Designing a Helical Minibinder Against a Bacterial Response Regulator

The target is a response regulator transcription factor from a Paceibacterota bacterium; the sequence used may be only one domain of it. Response regulators are signaling proteins, typically switched by phosphorylation of an aspartate. The binder is a 64-residue minibinder that meets the target through two helices. The structures described here are computed, and each mutation's effect was likewise inferred from how a structure prediction model scored the interface; nothing was measured.

Target sequence: MKKIMIIEDDKELQEMYKINFELAGYKVFQEMDGLEGISTIVDKKPDVILLDINMPNMDGFEFLKVMKNNTSINIPVIVCSDMSDKKTYDKSIEAGAISFLLKVDYSGKELVEKVDRIIKGIDL

Starting binder sequence: QSEREREKEELLEAAEELLDGVQDFLKERLKNASDPEERREILKQIKTVKEKFDEVTERILAEQ

The predicted pose of the binder on its target:
């Protein structure tokens, strides 16, 4: 069973993501900001992280920075953001995200299919 | 048996490195925060994060 951690402060999006990833057979862990996410990674051992950028307390760039500085774990991080500008994309990839997805481009089911292809190494 | 011990060591190292990174982040925020309410919240977060990582570490060490 694949395990996904979804770090997102929008409760409606979190619920929509949970429903769709669970239907696809994922075990879903949900965290409301980057600080909560960091605290649970070792305990939950997710196979992939779906990360929003704009969050309170610790934003997605700060989360990525903490993950990049860790030499003992290698969990792929996929950014899923409202922001379409090249600067946000470039910062996410430079900070170590393996992929950058625009929220507007994907329904819940489409997002699950895209994430599944990314972690299988078929897509970027 | 020895594979489990290596995995346990890797998890402990990962936990220590994550805690260090989060503490550095929170300490930098505290250093730059002047609002008393913001400072109190950051101090609470520092304490909470440490407690969570201590619990995770204890669970890893207790695993057979």
């Amino acid at each position: 069973m694949k395990k996904i951690m979804i770090i997102e402060d929008d409760k409606e999006l979190q619920e929509m993501y949970k429903i769709n990833f669970e239907l696809a057979g994922y075990k879903v862990f949900q965290e409301m900001d980057g600080l909560e996410g960091i605290s649970t990674i070792v305990d939950k051992k997710p196979d992939v992280i779906l990360l929003d950028i704009n969050m309170p307390n610790m934003d997605g760039f700060e989360f990525l920075k903490v993950m990049k500085n860790n030499t003992s774990i290698n969990i792929p991080v996929i950014v899923c953001s409202d922001m379409s500008d090249k600067k946000t994309y470039d910062k996410s990839i430079e900070a170590g995200a393996i992929s950058f997805l625009l929220k507007v481009d994907y329904s819940g089911k489409e997002l699950v299919e895209k994430v599944d292809r990314i972690i299988k190494g078929i897509d970027l | 048996q020895s594979e489990r011990e290596r995995e346990k060591e890797e998890l402990l190292e990962a936990a220590e490195e994550l805690l260090d990174g989060v503490q550095d982040f929170l300490k930098e925020r505290l250093k730059n925060a002047s609002d008393p309410e913001e400072r109190r919240e950051i101090l609470k977060q520092i304490k909470t994060v440490k407690e969570k990582f201590d619990e995770v570490t204890e669970r890893i060490l207790a695993e057979q």

The target site combines a helical face with neighboring loops. Target L35, I38, I41 and V42 offer a greasy strip, with S39 and D43 adding polarity and negative charge alongside. Target V66 and M67 extend the nonpolar surface, while N57 and M58 form one loop edge and N70, T71, S72 and I73 another. In the starting design, the binder's first helix placed L11, A14, E17, L18, V22, F25, L26 and R29 along this surface, and its second helix contributed Q45, K52, F53, V56 and R59. Each trial below altered the best design so far, called the parent.

Trial 1 combined the binder mutations E10D, A15G and F53I. E10 had only grazed target S72 and A15 only target V42, whereas F53 lay against target I38 and S39. Computationally, the binder carrying all three bound unfavorably compared with the parent, which was kept. D10 and G15 still made their slight contacts, but I53 held no lasting contact with the target. A likely reason is that isoleucine, lacking the broad aromatic ring, could not cover the same surface.

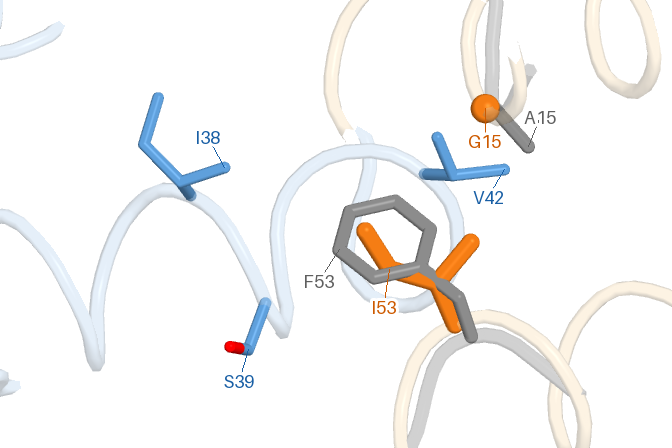
Binder mutations F53I and A15G near target I38, S39 and V42, with the old side chains gray, the new ones orange and the target residues blue. Here and below, any dashes link polar atoms that lie close in one sampled model; the text counts only contacts that most of the models share.

Trial 2 combined A14L, F25Y and K52A. Binder A14 had sat against target I73, its backbone hydrogen-bonded to target N70; F25 had covered target N57, M58 and E62; and K52 had rested on target S39. Versus the parent, the triple variant was predicted to bind far worse, and the parent stayed. The model did not place this binder reliably, so there were no new contacts to interpret. The added bulk of leucine at 14 may have been too much for a tight spot, though the trial cannot separate the three changes.

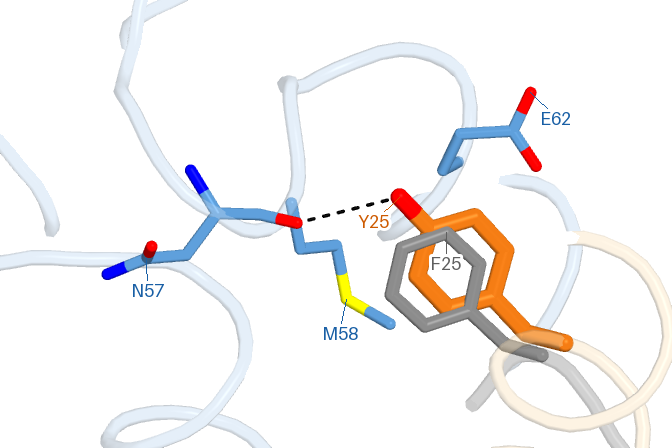
Binder mutation F25Y near target N57, M58 and E62.

Trial 3 paired L18D with R59K. Binder L18 had been buried against target I38, N70 and I73, while R59 had formed a salt bridge with target D43. Judged against the parent, the pair conferred greatly diminished predicted binding, and neither mutation was kept. Again the binding pose could not be trusted. Lysine preserves the positive charge at 59, so the likelier problem was a charged aspartate facing nonpolar target side chains.

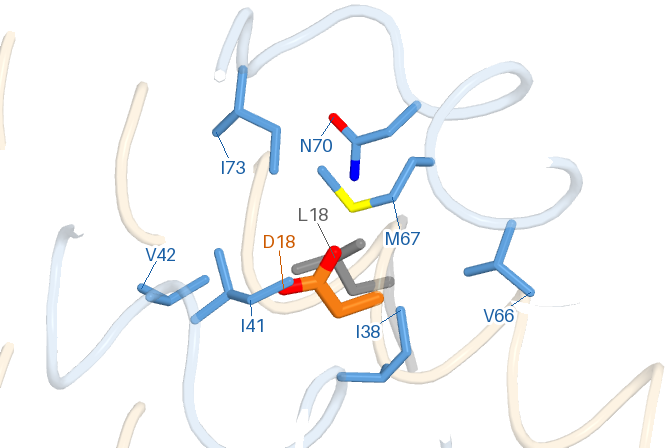
Binder mutation L18D, laid onto the earlier design's pose, near target I38, I41, V42, V66, M67, N70 and I73.

Trial 4 paired E13D with A14R. Binder E13 had made slight contact with target T71 and S72; A14 had its backbone bond to target N70 and its contact with I73. The computed affinity flag for the pair pointed down, and steeply, so the parent was retained. R14 still reached target I73 and bonded to the backbone of S72, but the backbone bond to N70 was gone, D13 had drifted off, and neighboring E17 had lost its hydrogen bonds to T71. Arginine's size probably disturbed this close-packed stretch.

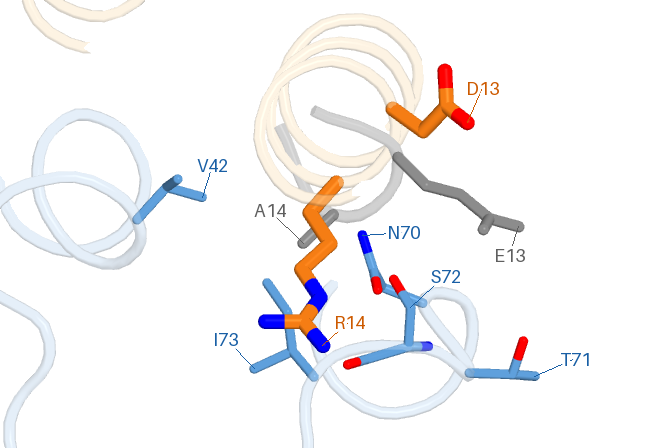
Binder mutations A14R and E13D near target V42, N70, T71, S72 and I73.

Trial 5 combined E13D, R59L and I60L. Here E13 again started from slight contact with target T71 and S72, R59 from its salt bridge with target D43, and I60 from a light touch on target V42. With these mutations applied, contact with the target was predicted to persist about unchanged, and the parent was not replaced. D13 still grazed S72 and L60 still grazed V42, while L59 had no steady partner. The salt bridge was therefore lost at little predicted cost, perhaps because it lay at an exposed edge where water competes for charges.

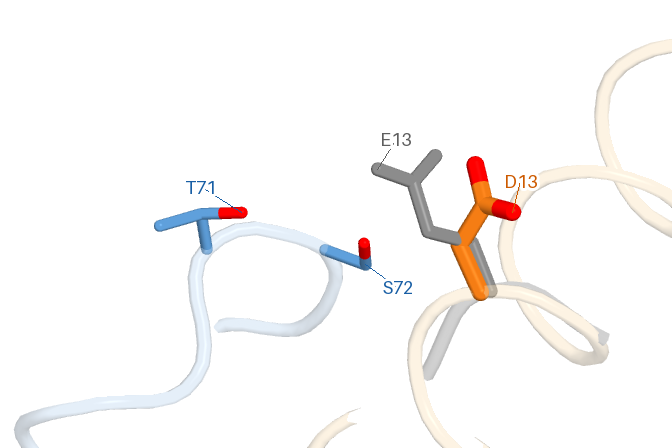
Binder mutation E13D near target T71 and S72.

Trial 6 paired E13N with E17M. Binder E17 had leaned on target N70 and hydrogen-bonded to T71, through both its side chain and its backbone; E13 had made its slight contacts next door. Predicted binding strength for the variant seemed about level with the parent, which was carried on. M17 kept the contact with N70 but made no hydrogen bonds, while N13 gained one to target S72. The new polar contact may have offset part of the loss.

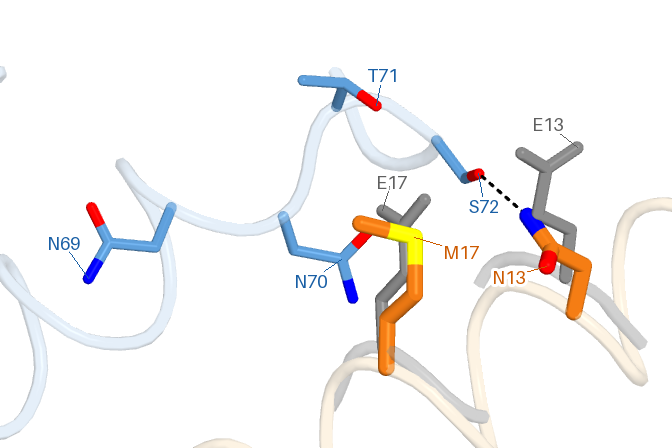
Binder mutations E17M and E13N near target N69, N70, T71 and S72.

Trial 7 paired V22F with Q45L. Binder V22 had rested on target I38, and Q45 had touched target L35 while hydrogen-bonding to target N57. Computationally, the binder carrying both bound unfavorably compared with the parent, which remained in place. F22 spread over target L35, I38, M58, F63 and V66, yet binder L18 lost its contacts with I38 and N70, F25 moved off N57, and L45 could no longer hydrogen-bond. The larger ring seems to have gained its contacts at its neighbors' expense.

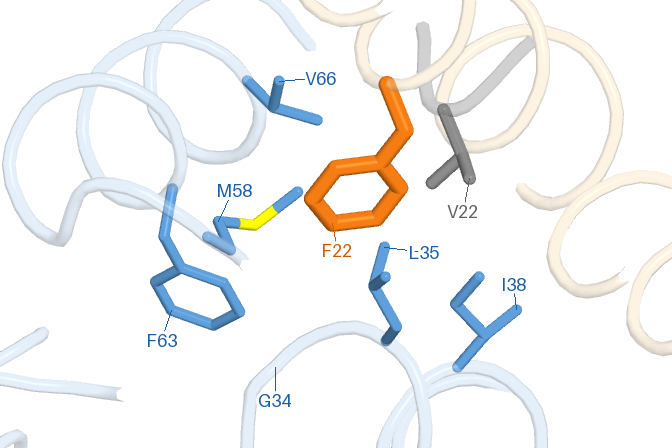
Binder mutation V22F near target G34, L35, I38, M58, F63 and V66.

Trial 8 trimmed two valines of the second helix, V49A and V56A. Binder V49 had only skimmed target L35 and S39, while V56 had sat firmly against target V42 and D43. Versus the parent, the variant was predicted to bind about equally well, so the parent stood. A49 lost its slight contact and A56 kept only a weak one. Elsewhere, I60 settled on V42 and E63 formed a salt bridge with target K45, which may have made up for the smaller side chains.

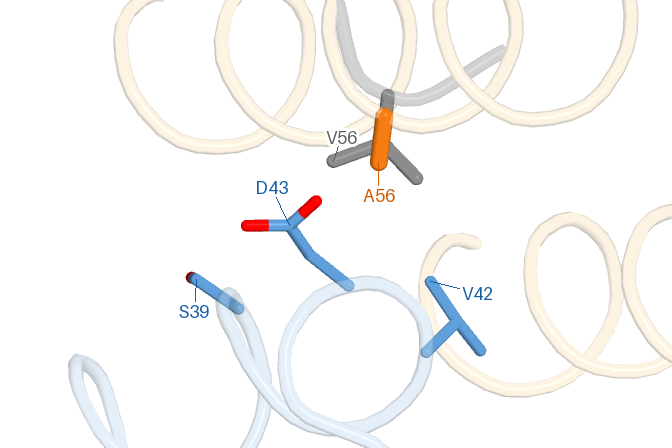
Binder mutation V56A near target S39, V42 and D43.

Trial 9 combined L11A, L26N and I60M. Binder L11 had covered target V42 and K45, L26 had rested on target L35, and I60 had grazed V42. Judged against the parent, the three together conferred no clear change in predicted binding, and none was adopted. A11 and N26 kept only traces of the old contacts, but M60 now lay against V42. Methionine's longer nonpolar chain could have replaced some of the cover that L11 had supplied.

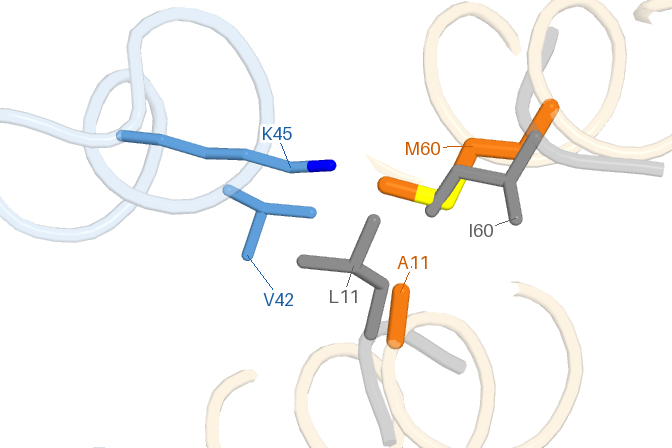
Binder mutations L11A and I60M near target V42 and K45.

Trial 10 paired F53Q with R59I. As before, F53 had covered target I38 and S39, and R59 had bridged to target D43. The computed affinity flag was down by a large margin, and the parent was left as it was. No dependable pose emerged, so the contacts could not explain the failure. Replacing an aromatic ring with a polar amide beside nonpolar I38 is a plausible cause, although R59I came with it.

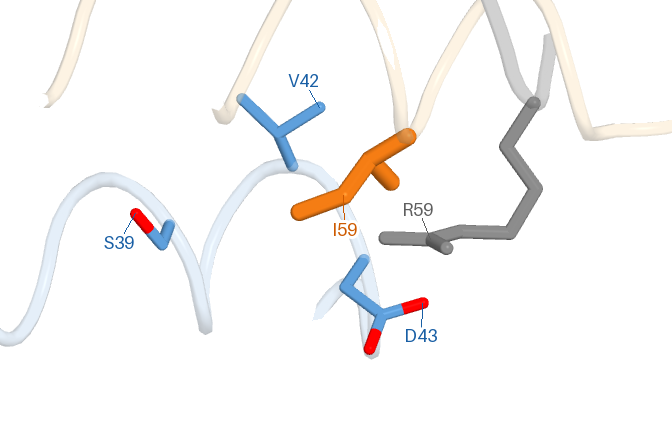
Binder mutation R59I near target S39, V42 and D43.

Trial 11 paired A14Y with I60R. Binder A14 had contributed its backbone bond to target N70 and its contact with I73; I60 had made only light contact with V42. When both mutations were applied, contact with the target was predicted to weaken severely, so the parent was kept. The model again gave no trustworthy placement. Tyrosine is far larger than alanine and may not have fitted between the helix and the target, but arginine at 60 cannot be cleared.

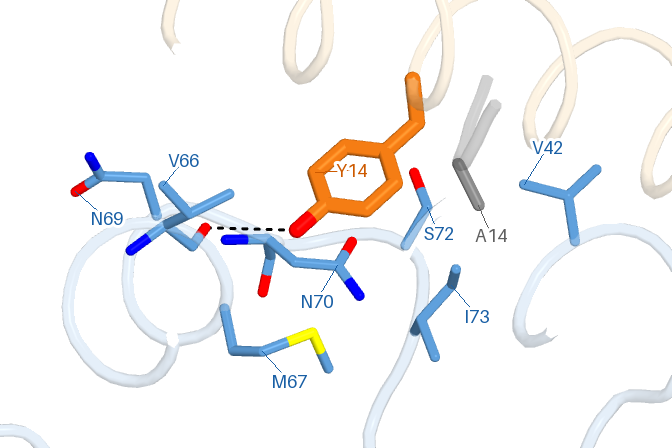
Binder mutation A14Y near target V42, V66, M67, N69, N70, S72 and I73.

Trial 12 paired E10R with L18F. Binder E10 had barely met target S72, and L18 had lain against target I38, N70 and I73. Predicted binding strength for the variant seemed plainly higher than for the parent, and it became the new parent. R10 now rested on S72 and hydrogen-bonded to its backbone. F18 reached I38, I41, V42, V66, M67, N70 and I73, and E13 gained a bond to S72. An aromatic ring filling a broad nonpolar pocket is a sensible explanation, but the two mutations were not separated.

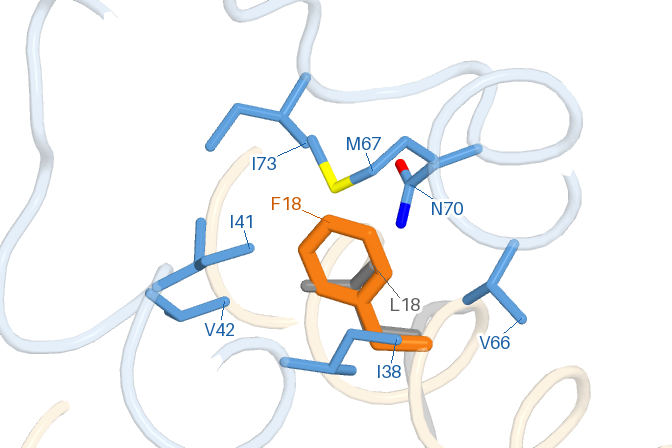
Binder mutation L18F near target I38, I41, V42, V66, M67, N70 and I73.

Trial 13 paired E13R with V49M. In this parent, binder E13 touched and hydrogen-bonded to target S72, while V49 only brushed target L35. Computationally, the binder carrying both bound favorably compared with the parent and took its place. R13 kept just a faint contact with S72, whereas M49 now lay against target L35 and S39. The longer, flexible nonpolar side chain probably covered more of the helix, though R13 may also have contributed in a way the contacts do not show.

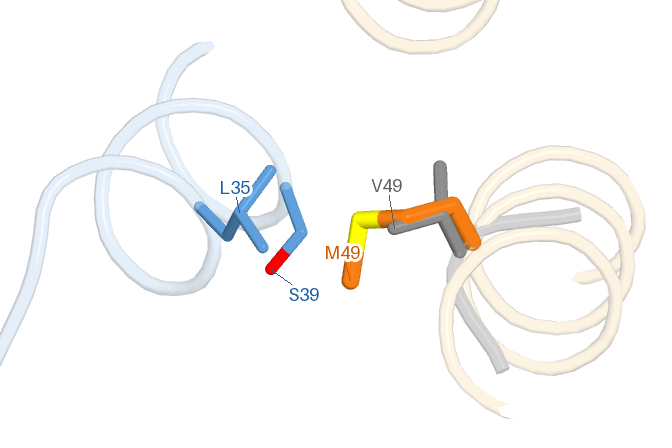
Binder mutation V49M near target L35 and S39.

Trial 14 combined E9L, R13Q and F18L. Binder E9 had no steady contact, R13 barely met target S72, and F18 filled the pocket from target I38 to I73. Versus the parent, this variant was predicted to bind about equally well, and the parent was retained. L18 gave up V42, V66 and M67 but held I38, I41, N70 and I73; Q13 gained contact with S72 and a hydrogen bond to T71. Those polar gains may have balanced the smaller nonpolar contact.

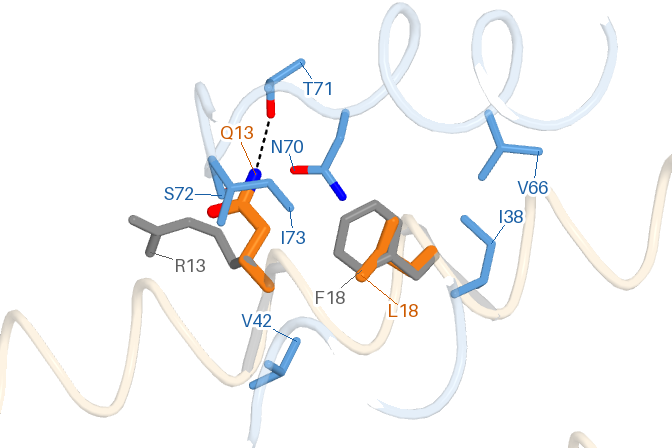
Binder mutations F18L and R13Q near target I38, V42, V66, N70, T71, S72 and I73.

Trial 15 paired Q1M with E17Q. Binder Q1 lay in a loop away from the target, while E17 touched target N70 and T71 and hydrogen-bonded to T71's side chain and backbone. Judged against the parent, the pair conferred no clear change in predicted binding, and the parent went forward. M1 still met nothing, and Q17 kept both hydrogen bonds and its contact with N70. Glutamine is similar in size to glutamate and still polar, so it could fill the same role without the charge.

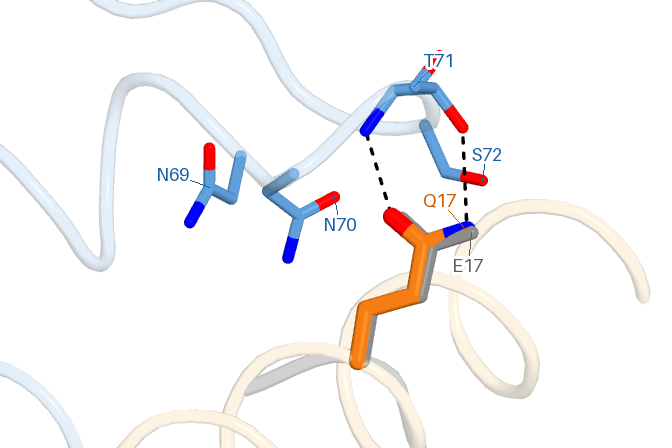
Binder mutation E17Q near target N69, N70, T71 and S72.

Trial 16 combined R10M, E17H and V22F. Binder R10 had bonded to the backbone of target S72, E17 had made its contacts with N70 and T71, and V22 had rested on L35 and I38. The computed affinity flag fell far below the parent, which stayed. The pose was unreliable, so the contacts cannot assign blame. One possibility is the bulk of phenylalanine at 22, but the polar changes at 10 and 17 were made at the same time.

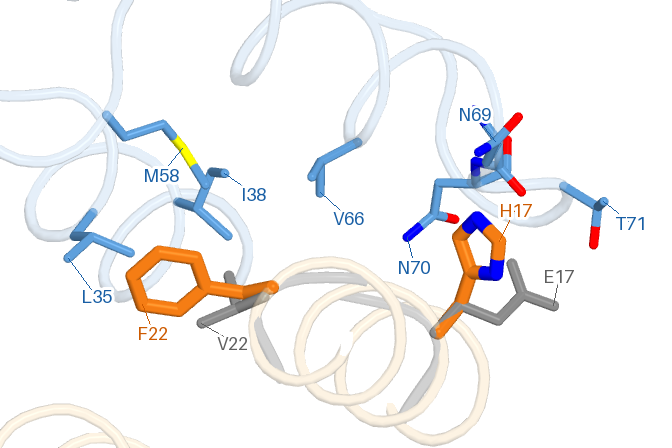
Binder mutations E17H and V22F, laid onto the earlier design's pose, near target L35, I38, M58, V66, N69, N70 and T71.

Trial 17 paired R29K with I60V. Binder R29 had hydrogen-bonded to the backbone of target N57, and I60 had skimmed target V42. When both were applied, contact with the target was predicted to persist essentially unchanged, and the parent was not updated. K29 made the same backbone bond and V60 the same light touch. Both substitutions preserved the character of the original side chain, charged in one case and nonpolar in the other.

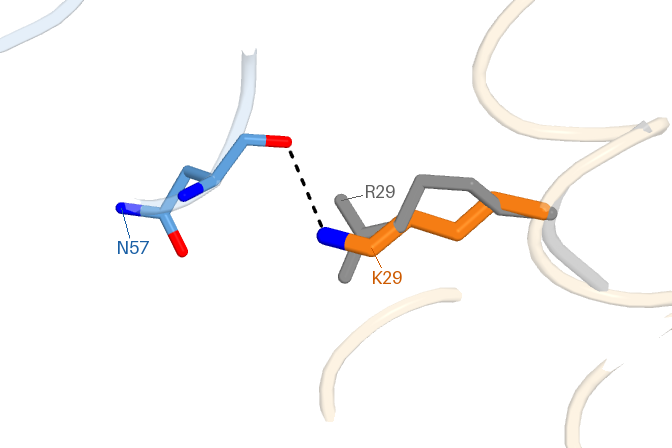
Binder mutation R29K near target N57.

Trial 18 combined E17Q, R29K and V56T. Binder E17 still held target N70 and T71, R29 the backbone of N57, and V56 the side of V42. Predicted binding strength for the variant seemed plainly higher than for the parent, and all three mutations were carried forward. Q17 now bonded to the backbones of T71 and S72 as well as to T71's side chain, K29 kept its bond, and T56 touched V42 and D43 while hydrogen-bonding to D43. Threonine's hydroxyl beside an aspartate may have helped, but the trial did not isolate it.

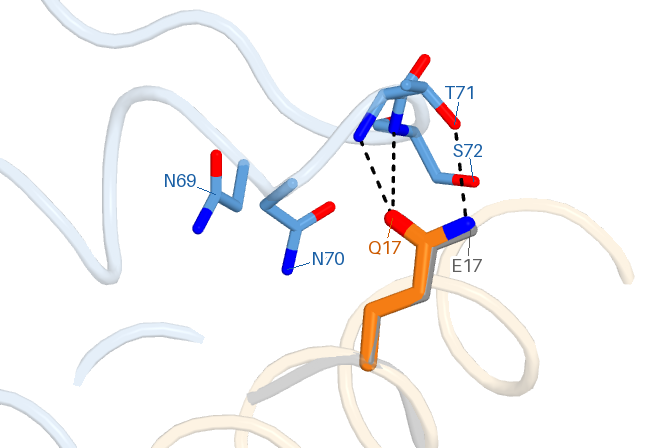
Binder mutation E17Q near target N69, N70, T71 and S72.

Trial 19 combined E28R, Q45H and F53Y. Binder E28 had no steady contact, Q45 touched target L35 and hydrogen-bonded to N57, and F53 covered I38 and S39. Computationally, the binder carrying these mutations bound unfavorably compared with the parent, which was kept. R28 formed a salt bridge with target E62, but H45 lost the bond to N57, Y53 lost its steady contact, and T56 lost its bond to D43. Tyrosine's added hydroxyl may have suited the nonpolar surface poorly.

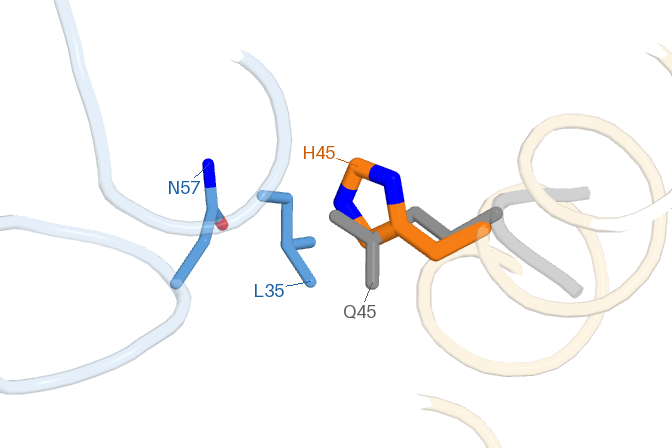
Binder mutation Q45H near target L35 and N57.

The best design overall was therefore the one from trial 18, predicted to bind far better than the starting design. It carries E10R, E13R, E17Q, L18F, R29K, V49M and V56T.

Final binder sequence: QSEREREKERLLRAAEQFLDGVQDFLKEKLKNASDPEERREILKQIKTMKEKFDETTERILAEQ

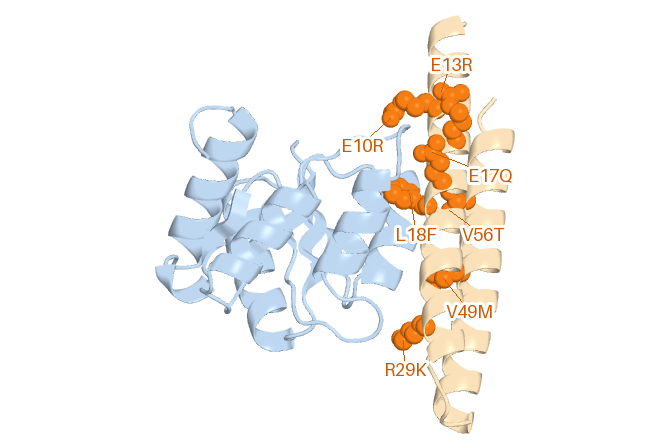
The whole final complex, with the target pale blue, the binder pale orange and the side chains that differ from the start shown as orange spheres.

Taken together, the predictions favor a binder that presents a nonpolar ridge flanked by polar side chains. Position 18 is central: it needs a nonpolar side chain against target I38, I41, N70 and I73. Phenylalanine reaches furthest, although leucine was about level in one later combination, and aspartate appeared in a failed one. Position 53 favors phenylalanine over target I38 and S39; isoleucine, glutamine and tyrosine all came with poorer predictions, each alongside other mutations.

Position 14 favors a small residue. Leucine, arginine and tyrosine each accompanied a large predicted loss, and the case is strongest for arginine, because its partner E13D was tolerated in another combination. Position 22 favors valine, since phenylalanine appeared in two weaker variants, never alone.

Near target N70 to S72, polar side chains at 10 and 17 suit the loop, with glutamine at 17 able to replace glutamate; methionine there was also tolerated, so its hydrogen bonds are helpful rather than proven essential. Position 13 accepts several polar residues. At 29, a positively charged side chain, arginine or lysine, can hold the backbone of target N57.

On the second helix, methionine at 49 and threonine at 56 belong to improved combinations, but alanine at both was tolerated earlier, so neither is shown to be indispensable. Arginine at 59 pairs sensibly with target D43, yet leucine there cost little in one combination. The things to avoid are bulk at 14 and 22, charge buried at 18, and loss of the aromatic ring at 53. New contacts should also be weighed against those their neighbors give up.